# Substitutions in an antibody Fv against thioredoxin

The starting design was an antibody Fv modelled against thioredoxin, a small redox protein.

Target sequence: MKPVNVTDANFQAEVLNSDLPVLVDFWAAWCGPCRMMGPVIDEIAGEYEGKLKVCKMNVDENPNTPTKYGIMSIPTLILFKDGAPVKKLIGFRPKNDIIAELGI

Starting design: VH: EVQLVESGGGLVKPGGSLRLSCAASGFTFKDVVMHWVRQTPEKRLEWVATIVPSGGRTYFPDSVKGRFTISRDNAKNSLYLQMNSLRAEDTAVYYCARHAPIIDDDYLSGIDVWGQGTTVTVSS VL: DIVMTQTPLSLSVTPGQPASISCKSSQRLDSYKGITFLNWYLQKPGQSPQLLIYYASNRFSGVPDRFSGSGSGTDFTLKISRVEAEDVGVYYCMQSTQTLLTFGGGTKVEIK

Modelled complex:
């Protein structure tokens, strides 16, 4: 129902080892557009329950994973399938645009 | 009152290095995201770097990534830009800029205060 | 990167007359809540940029009400209802949908 909070410590288990496709929202509290996108990500998590796992990662609290995936700007969404990143969206988007661009 | 004062600009040859400084006052510097933005001779504005309050994360466009480093000293209310492997296209006025803080859930996304700027000229 | 295109490149305006500046973005800047991640800045001669308008239409503290911003989606306008001598300078739009900030190319406003 709600997005799963992920960290550098649990990213492998929650995202890379997931049997479902995983959408990860990279955000920070100081980021205005990130805060505006939060409710949109919550809606997607509810609507796609069972089809898509939705996760959030605070980039200020977790330095390693964002660096590994080249997060150079926030908010950033990455869609993972079978442990690999397959799509990346940078910047705020309304819900319908996220759904269309990710093909979900 | 919020003030940002840059220094360290000058003339440098291609391939050279410069370190810019920005002294901040009038706000709680340690709690605020800071930027560097440059203005080219053609008067175009280009974002150059961002640093989070802790200093633990930084962001750069591809044009300067790997050549520029942003840092901060929160004890001294100071922001820095280390510029290496300078090119002619790096010639600009460099501004220290404050990202607007969030106040009572009313937030502005973007820059609310700019410094006066310091000029960097990269020429043979 | 989000490309921000301003028109015109320059304006010559008779004092007391209106002025209008257009800014177009390569992708949408608005949210469902009516928040639009677009700011306008004015750089007066010899000065650094200063914030005029945030969220497309909100005047920053101390900005005269002759300045107004409008627009949504990808098309935005800054209007000055009656241009004064102190309004001369270069006007820039900026998008802030992400930490990678991009600016329009600027519009120079002059008094003729």
């Amino acid at each position: 129902m709600k997005p799963v909070n992920v960290t550098d410590a649990n990213f492998q288990a929650e995202v890379l080892n997931s049997d479902l496709p995983v959408l990860v929202d990279f955000w920070a509290a100081w980021c205005g557009p990130c805060r505006m996108m939060g409710p949109v990500i919550d809606e997607i998590a509810g609507e796609y329950e069972g089809k898509l796992k939705v996760c959030k990662m605070n980039v200020d609290e977790n330095p390693n994973t964002p660096t590994k995936y080249g997060i150079m700007s926030i908010p950033t969404l990455i869609l993972f399938k079978d442990g690999a990143p397959v799509k990346k969206l940078i910047g705020f988007r309304p819900k319908n645009d996220i759904i269309a661009e990710l093909g979900i | 009152e919020v003030q940002l004062v840059e220094s360290g600009g000058g003339l440098v040859k291609p391939g050279g290095s410069l370190r810019l400084s920005c002294a901040a006052s009038g706000f709680t510097f340690k709690d605020v995201v800071m930027h560097w933005v440059r203005q080219t001779p053609e008067k175009r504005l280009e974002w150059v770097a961002t640093i989070v309050p802790s200093g633990g994360r930084t962001y750069f466009p591809d044009s300067v990534k790997g050549r520029f480093t942003i840092s901060r000293d929160n004890a001294k209310n100071s922001l820095y830009l280390q510029m290496n492997s300078l090119r002619a296209e790096d010639t600009a006025v460099y501004y220290c800029a404050r990202h607007a803080p969030i106040i009572d859930d009313d937030y502005l996304s973007g820059i609310d205060v700019w410094g006066q700027g310091t000029t960097v000229t990269v020429s043979s | 990167d989000i490309v921000m295109t301003q028109t015109p490149l320059s304006l010559s305006v008779t004092p007391g007359q209106p002025a209008s500046i257009s800014c177009k973005s390569s992708q949408r800047l608005d949210s469902y809540k009516g928040i639009t991640f677009l700011n306008w800045y004015l750089q007066k001669p010899g000065q650094s940029p200063q914030l005029l308008i945030y969220y497309a239409s909100n005047r920053f503290s101390g900005v005269p009400d002759r300045f107004s911003g409008s627009g949504s989606g990808t098309d935005f306008t800054l209007k000055i209802s009656r241009v004064e001598a102190e309004d001369v300078g270069v006007y820039y739009c900026m998008q802030s949908t992400q930490t990678l900030l991009t600016f329009g190319g600027g519009t120079k406003v002059e008094i003729k």

Numbering runs sequentially along each chain. All structures and binding outcomes were computed and have no experimental backing.

Heavy-chain V33, V52 and I102 and light-chain T99 gathered around target W30. Light-chain residues 97–100, in CDR-L3, hydrogen-bonded to target loop residues S73, I74 and F92, while light-chain F37 rested against target P33, M36 and F92.

## Heavy-chain D105→P + Y107→F

In CDR-H3, D105 formed a salt bridge with target R35, and Y107 touched target G32 and M36. One would expect this variant, compared with the starting design, to bind about as tightly, and it was not kept. P105 made no steady contact, while F107 met target G32 and R35, suggesting that the salt bridge was dispensable.

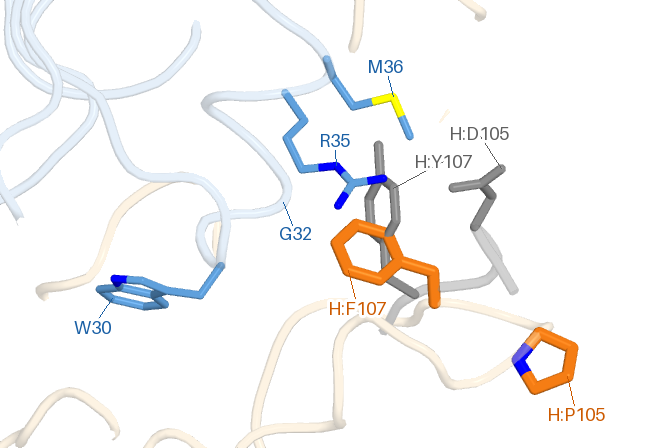
Heavy-chain D105→P + Y107→F near target W30, G32, R35 and M36, with old side chains gray, new ones orange and target residues blue. These views use one predicted model apiece and draw its polar contacts as dashes; the text goes by what most predictions agree on, which may be fewer bonds.

## Heavy-chain G55→S + light-chain Y32→Q

Neither G55 in CDR-H2 nor Y32 in CDR-L1 had a steady target contact. The pair was predicted to favor binding and was carried forward. S55 hydrogen-bonded to target D60 and Q32 lay against target P94, although heavy-chain D105 lost its salt bridge. Either new contact could explain the gain.

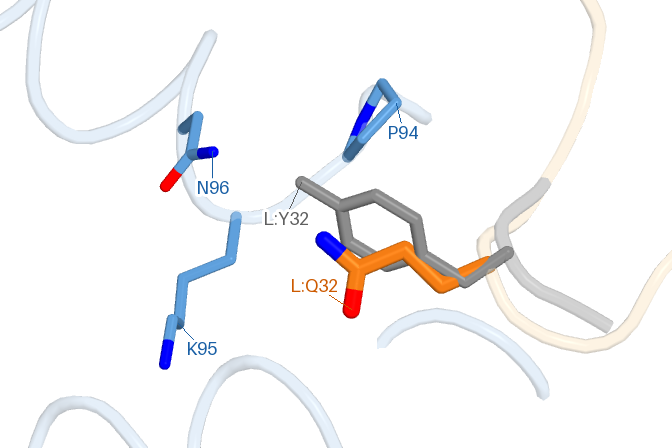
Light-chain Y32→Q near target P94, K95 and N96.

## Heavy-chain H99→L + light-chain Q98→D

H99 in CDR-H3 touched target W30; Q98 hydrogen-bonded to target S73 and touched target G91. Under these substitutions, predicted affinity fell far below that of the best design so far. No reliable binding pose emerged. Losing the ring beside the tryptophan, or shortening and charging the glutamine, may have been responsible.

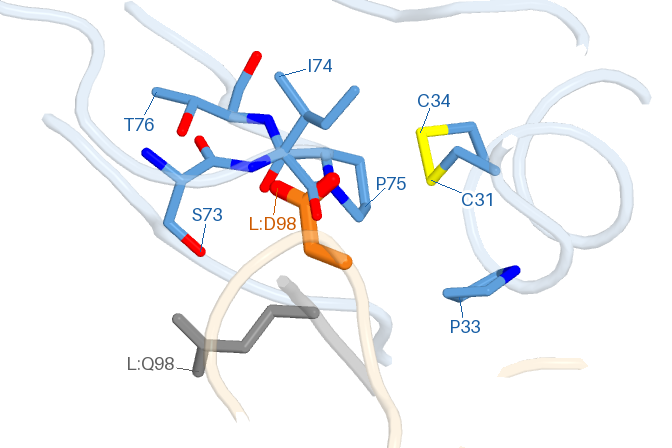
Light-chain Q98→D, overlaid on the earlier design's pose, near target P33, S73, I74 and P75.

## Heavy-chain S54→D

S54 in CDR-H2 only grazed target D60. One would expect this variant to bind more weakly than the best design so far. D54 found no steady partner, and heavy-chain S55 lost its hydrogen bond to target D60, probably because the two carboxylates repelled each other.

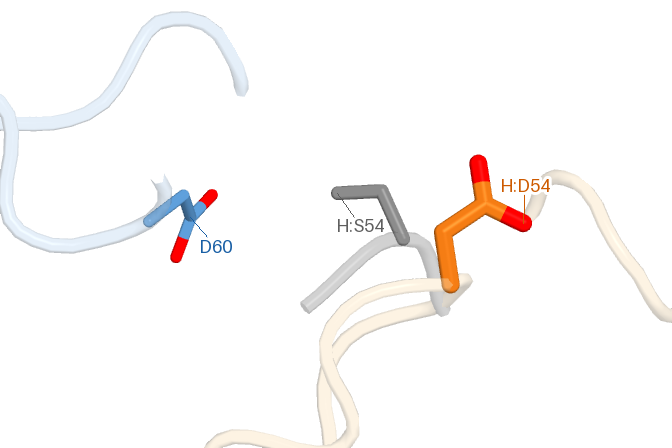
Heavy-chain S54→D near target D60.

## Heavy-chain H99→L + light-chain T99→P

Both original residues touched target W30, and T99 also hydrogen-bonded to target S73 and I74, partly through its backbone. The pair was predicted to disfavor binding strongly. The Fv could not be placed with confidence. Proline lacks a backbone NH and plausibly broke this pairing, though H99→L may have contributed.

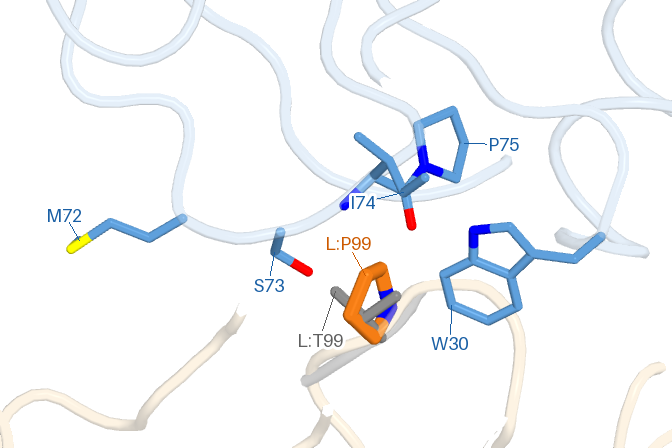
Light-chain T99→P, overlaid on the earlier design's pose, near target W30, S73 and I74.

## Light-chain Q98→Y + T99→P

These CDR-L3 neighbors both hydrogen-bonded to target S73, and T99 paired with the backbone of target I74. Computed affinity dropped steeply, leaving no trustworthy pose. Proline was again a suspect, but its effect could not be separated from that of the bulky tyrosine.

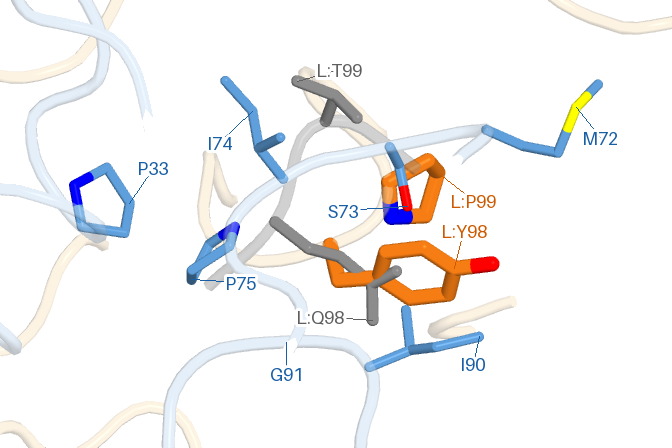
Light-chain Q98→Y + T99→P near target S73, I74, I90 and G91.

## Heavy-chain Y59→F + light-chain S31→R

Y59 in CDR-H2 lay along target M72, S73 and I74, and S31 in CDR-L1 touched target F92. One would expect this variant to bind far more weakly than the best design so far. Its placement was uncertain. Arginine may have crowded a site suited to serine, or the tyrosine hydroxyl may have mattered.

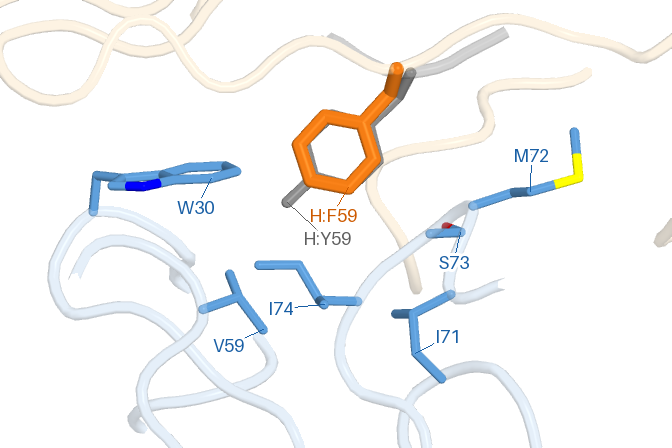
Heavy-chain Y59→F near target W30, M72, S73 and I74.

## Heavy-chain V52→L + I102→L

V52 in CDR-H2 pressed against target W30, while I102 in CDR-H3 brushed target A29 and W30. The substitutions strongly disfavored modelled binding, and no dependable complex resulted. Both preserved hydrophobicity, which suggests that side-chain shape mattered around the tryptophan.

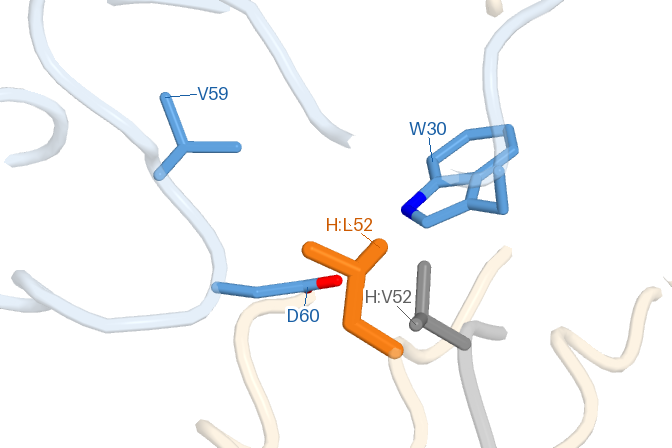
Heavy-chain V52→L near target W30, V59 and D60.

## Heavy-chain V52→I + Y107→W

V52 touched target W30, and Y107 now lay against target R35 and hydrogen-bonded to it. Under this pair, predicted affinity moved downward. The pose was unresolved, but either enlarged side chain might have fitted poorly.

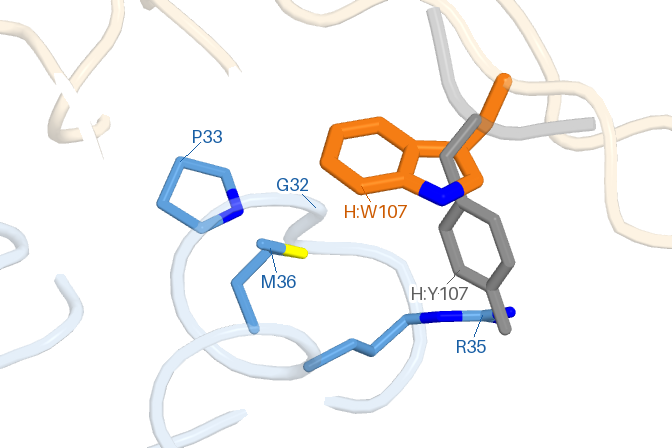
Heavy-chain Y107→W near target G32, P33, R35 and M36.

## Heavy-chain V52→I + light-chain S96→N

V52 sat against target W30, and S96 in CDR-L3 lightly touched target P33. One would expect far weaker binding than with the best design so far. As in the other variants that enlarged V52, no reliable pose emerged. Space there may be tight, although each variant carried a second substitution.

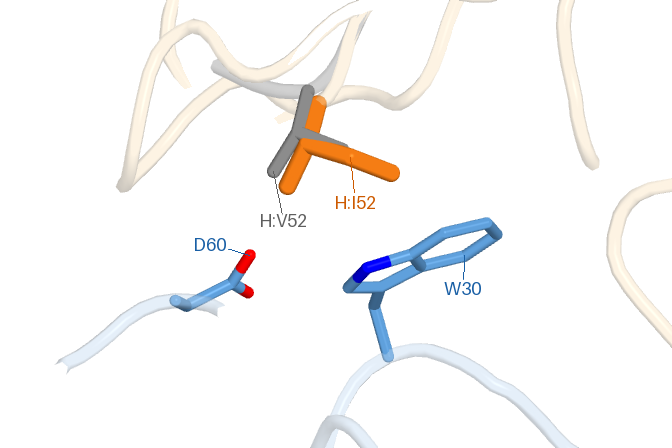
Heavy-chain V52→I, overlaid on the earlier design's pose, near target W30 and D60.

## Heavy-chain V33→D

V33 in CDR-H1 also contacted target W30. This substitution alone was predicted to disfavor binding strongly. The new contacts could not be established, but burying a carboxylate against an indole ring would probably cost hydration with little in return.

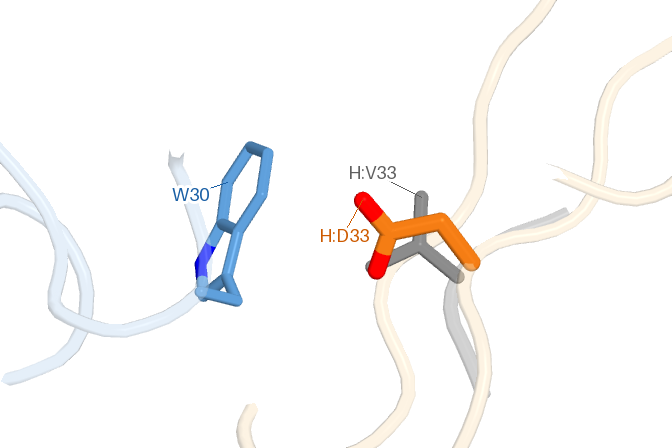
Heavy-chain V33→D near target W30.

## Heavy-chain Y107→W + light-chain Q98→I

Y107 hydrogen-bonded to target R35, and Q98 to target S73. Under these substitutions, computed affinity declined. W107 touched target G32 and R35, and I98 touched target S73, I90 and G91, but both hydrogen bonds vanished, as did that between heavy-chain S55 and target D60. Nonpolar contact and a restored heavy-chain D105 salt bridge apparently did not compensate.

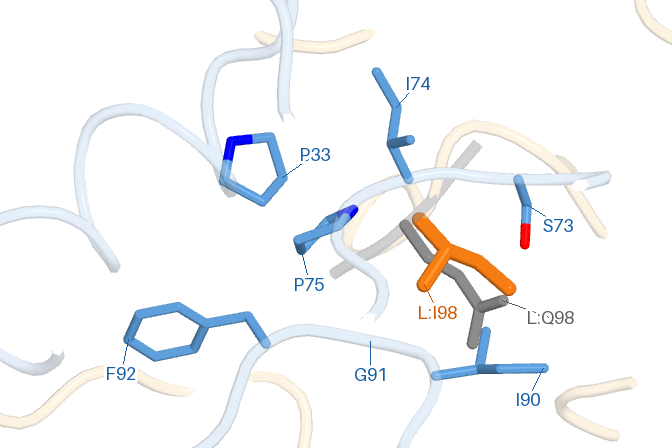
Light-chain Q98→I near target S73, I90 and G91.

## Heavy-chain I103→D + L108→F

Neither CDR-H3 residue had a steady target contact. One would expect this variant to bind more tightly than the best design so far, and both substitutions were carried forward. F108 made no steady contact, but heavy-chain D103 and D106 formed backbone hydrogen bonds to target R35. Heavy-chain S109 also reached target P33, and light-chain K33 reached target M36. The pair may have worked indirectly, by settling the loop differently.

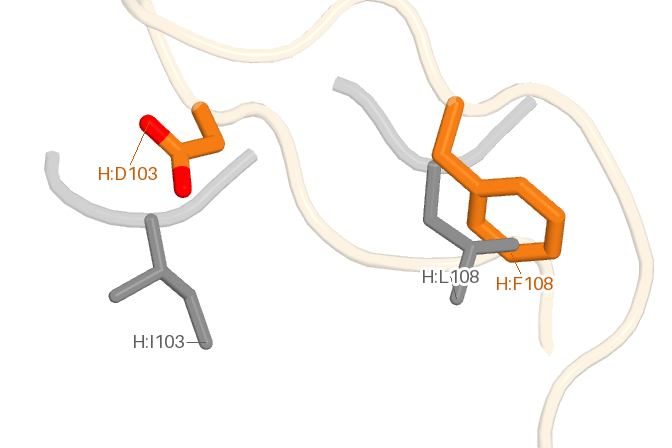
Heavy-chain I103→D + L108→F, with no target residue close enough to be drawn.

## Light-chain D30→P

D30 in CDR-L1 only skimmed target F92 and P94. This substitution was predicted to favor binding strongly and was kept. P30 nestled against both residues, light-chain Q32 gained contact with target M36 and F92, and heavy-chain I102 met target R35. Some contacts disappeared, including a hydrogen bond from light-chain Q27 to target R93. Proline's nonpolar ring probably suited this hydrophobic patch better than a carboxylate, and may have stiffened the loop.

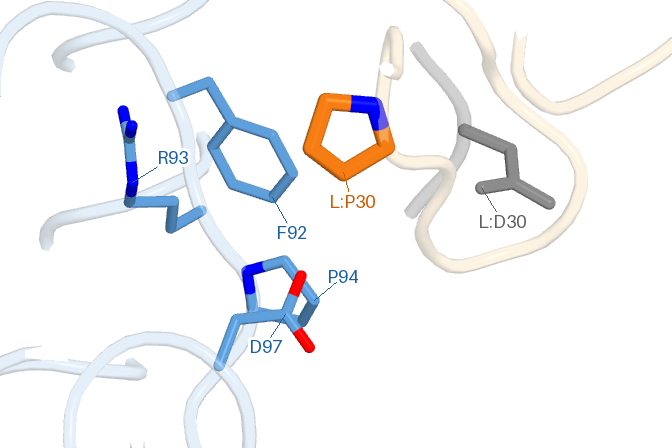
Light-chain D30→P near target F92, R93, P94 and D97.

## Light-chain Q32→M

Q32 rested on target M36 and F92. Under this substitution, predicted affinity hardly moved, so glutamine stayed. M32 kept both contacts and added target V40 and P94, but contacts elsewhere were both gained and lost, perhaps cancelling any benefit.

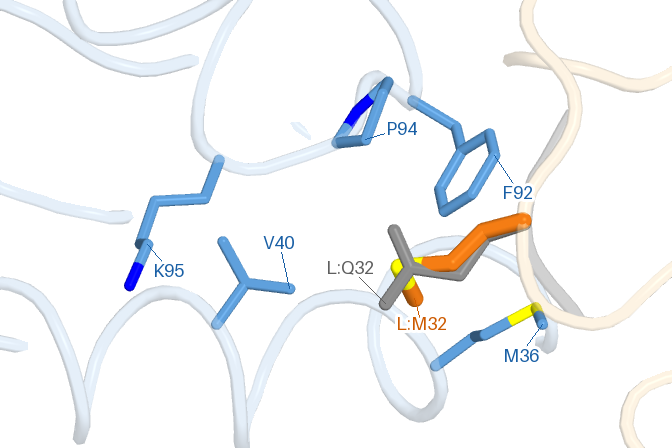
Light-chain Q32→M near target M36, V40, F92 and P94.

## Heavy-chain G55→S + I103→D + L108→F with light-chain D30→P + Y32→Q

The best design overall carried these substitutions. Its interface was modelled with confidence, and it was predicted to bind far better than the start.

Final design: VH: EVQLVESGGGLVKPGGSLRLSCAASGFTFKDVVMHWVRQTPEKRLEWVATIVPSSGRTYFPDSVKGRFTISRDNAKNSLYLQMNSLRAEDTAVYYCARHAPIDDDDYFSGIDVWGQGTTVTVSS VL: DIVMTQTPLSLSVTPGQPASISCKSSQRLPSQKGITFLNWYLQKPGQSPQLLIYYASNRFSGVPDRFSGSGSGTDFTLKISRVEAEDVGVYYCMQSTQTLLTFGGGTKVEIK

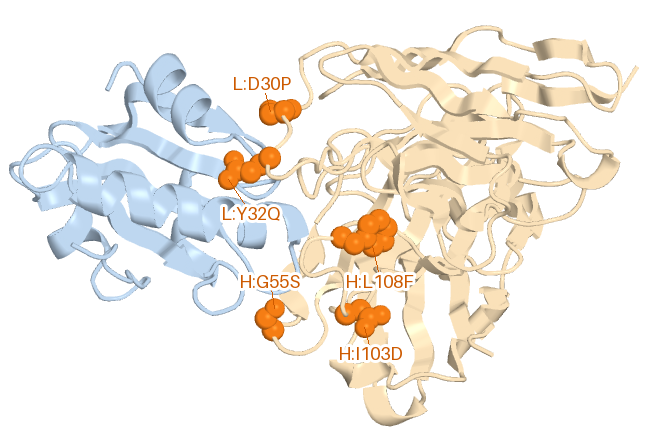
The whole final complex, with the target pale blue, the binder pale orange and side chains that differ from the start as orange spheres.

The predictions favor a snug, uncharged enclosure for target W30, built from heavy-chain valines at 33 and 52 and the rings of Y59 and H99. They also favor light-chain residues 97–100 hydrogen-bonding to target S73, I74 and F92, with neutral polar side chains at 98 and 99. The hydrophobic patch of target M36, F92 and P94 suits light-chain proline at 30, glutamine or methionine at 32, and nonpolar I35 and F37. Target D60 accommodates serine at heavy-chain 55, while target R35 can be engaged by the CDR-H3 backbone without a salt bridge.

The predictions most directly disfavor aspartate at heavy-chain 33 or 54. On the less certain evidence of paired substitutions, they also argue against larger side chains at heavy-chain 52 and 107, leucine at heavy-chain 99, and replacing light-chain Q98 or putting proline at light-chain 99.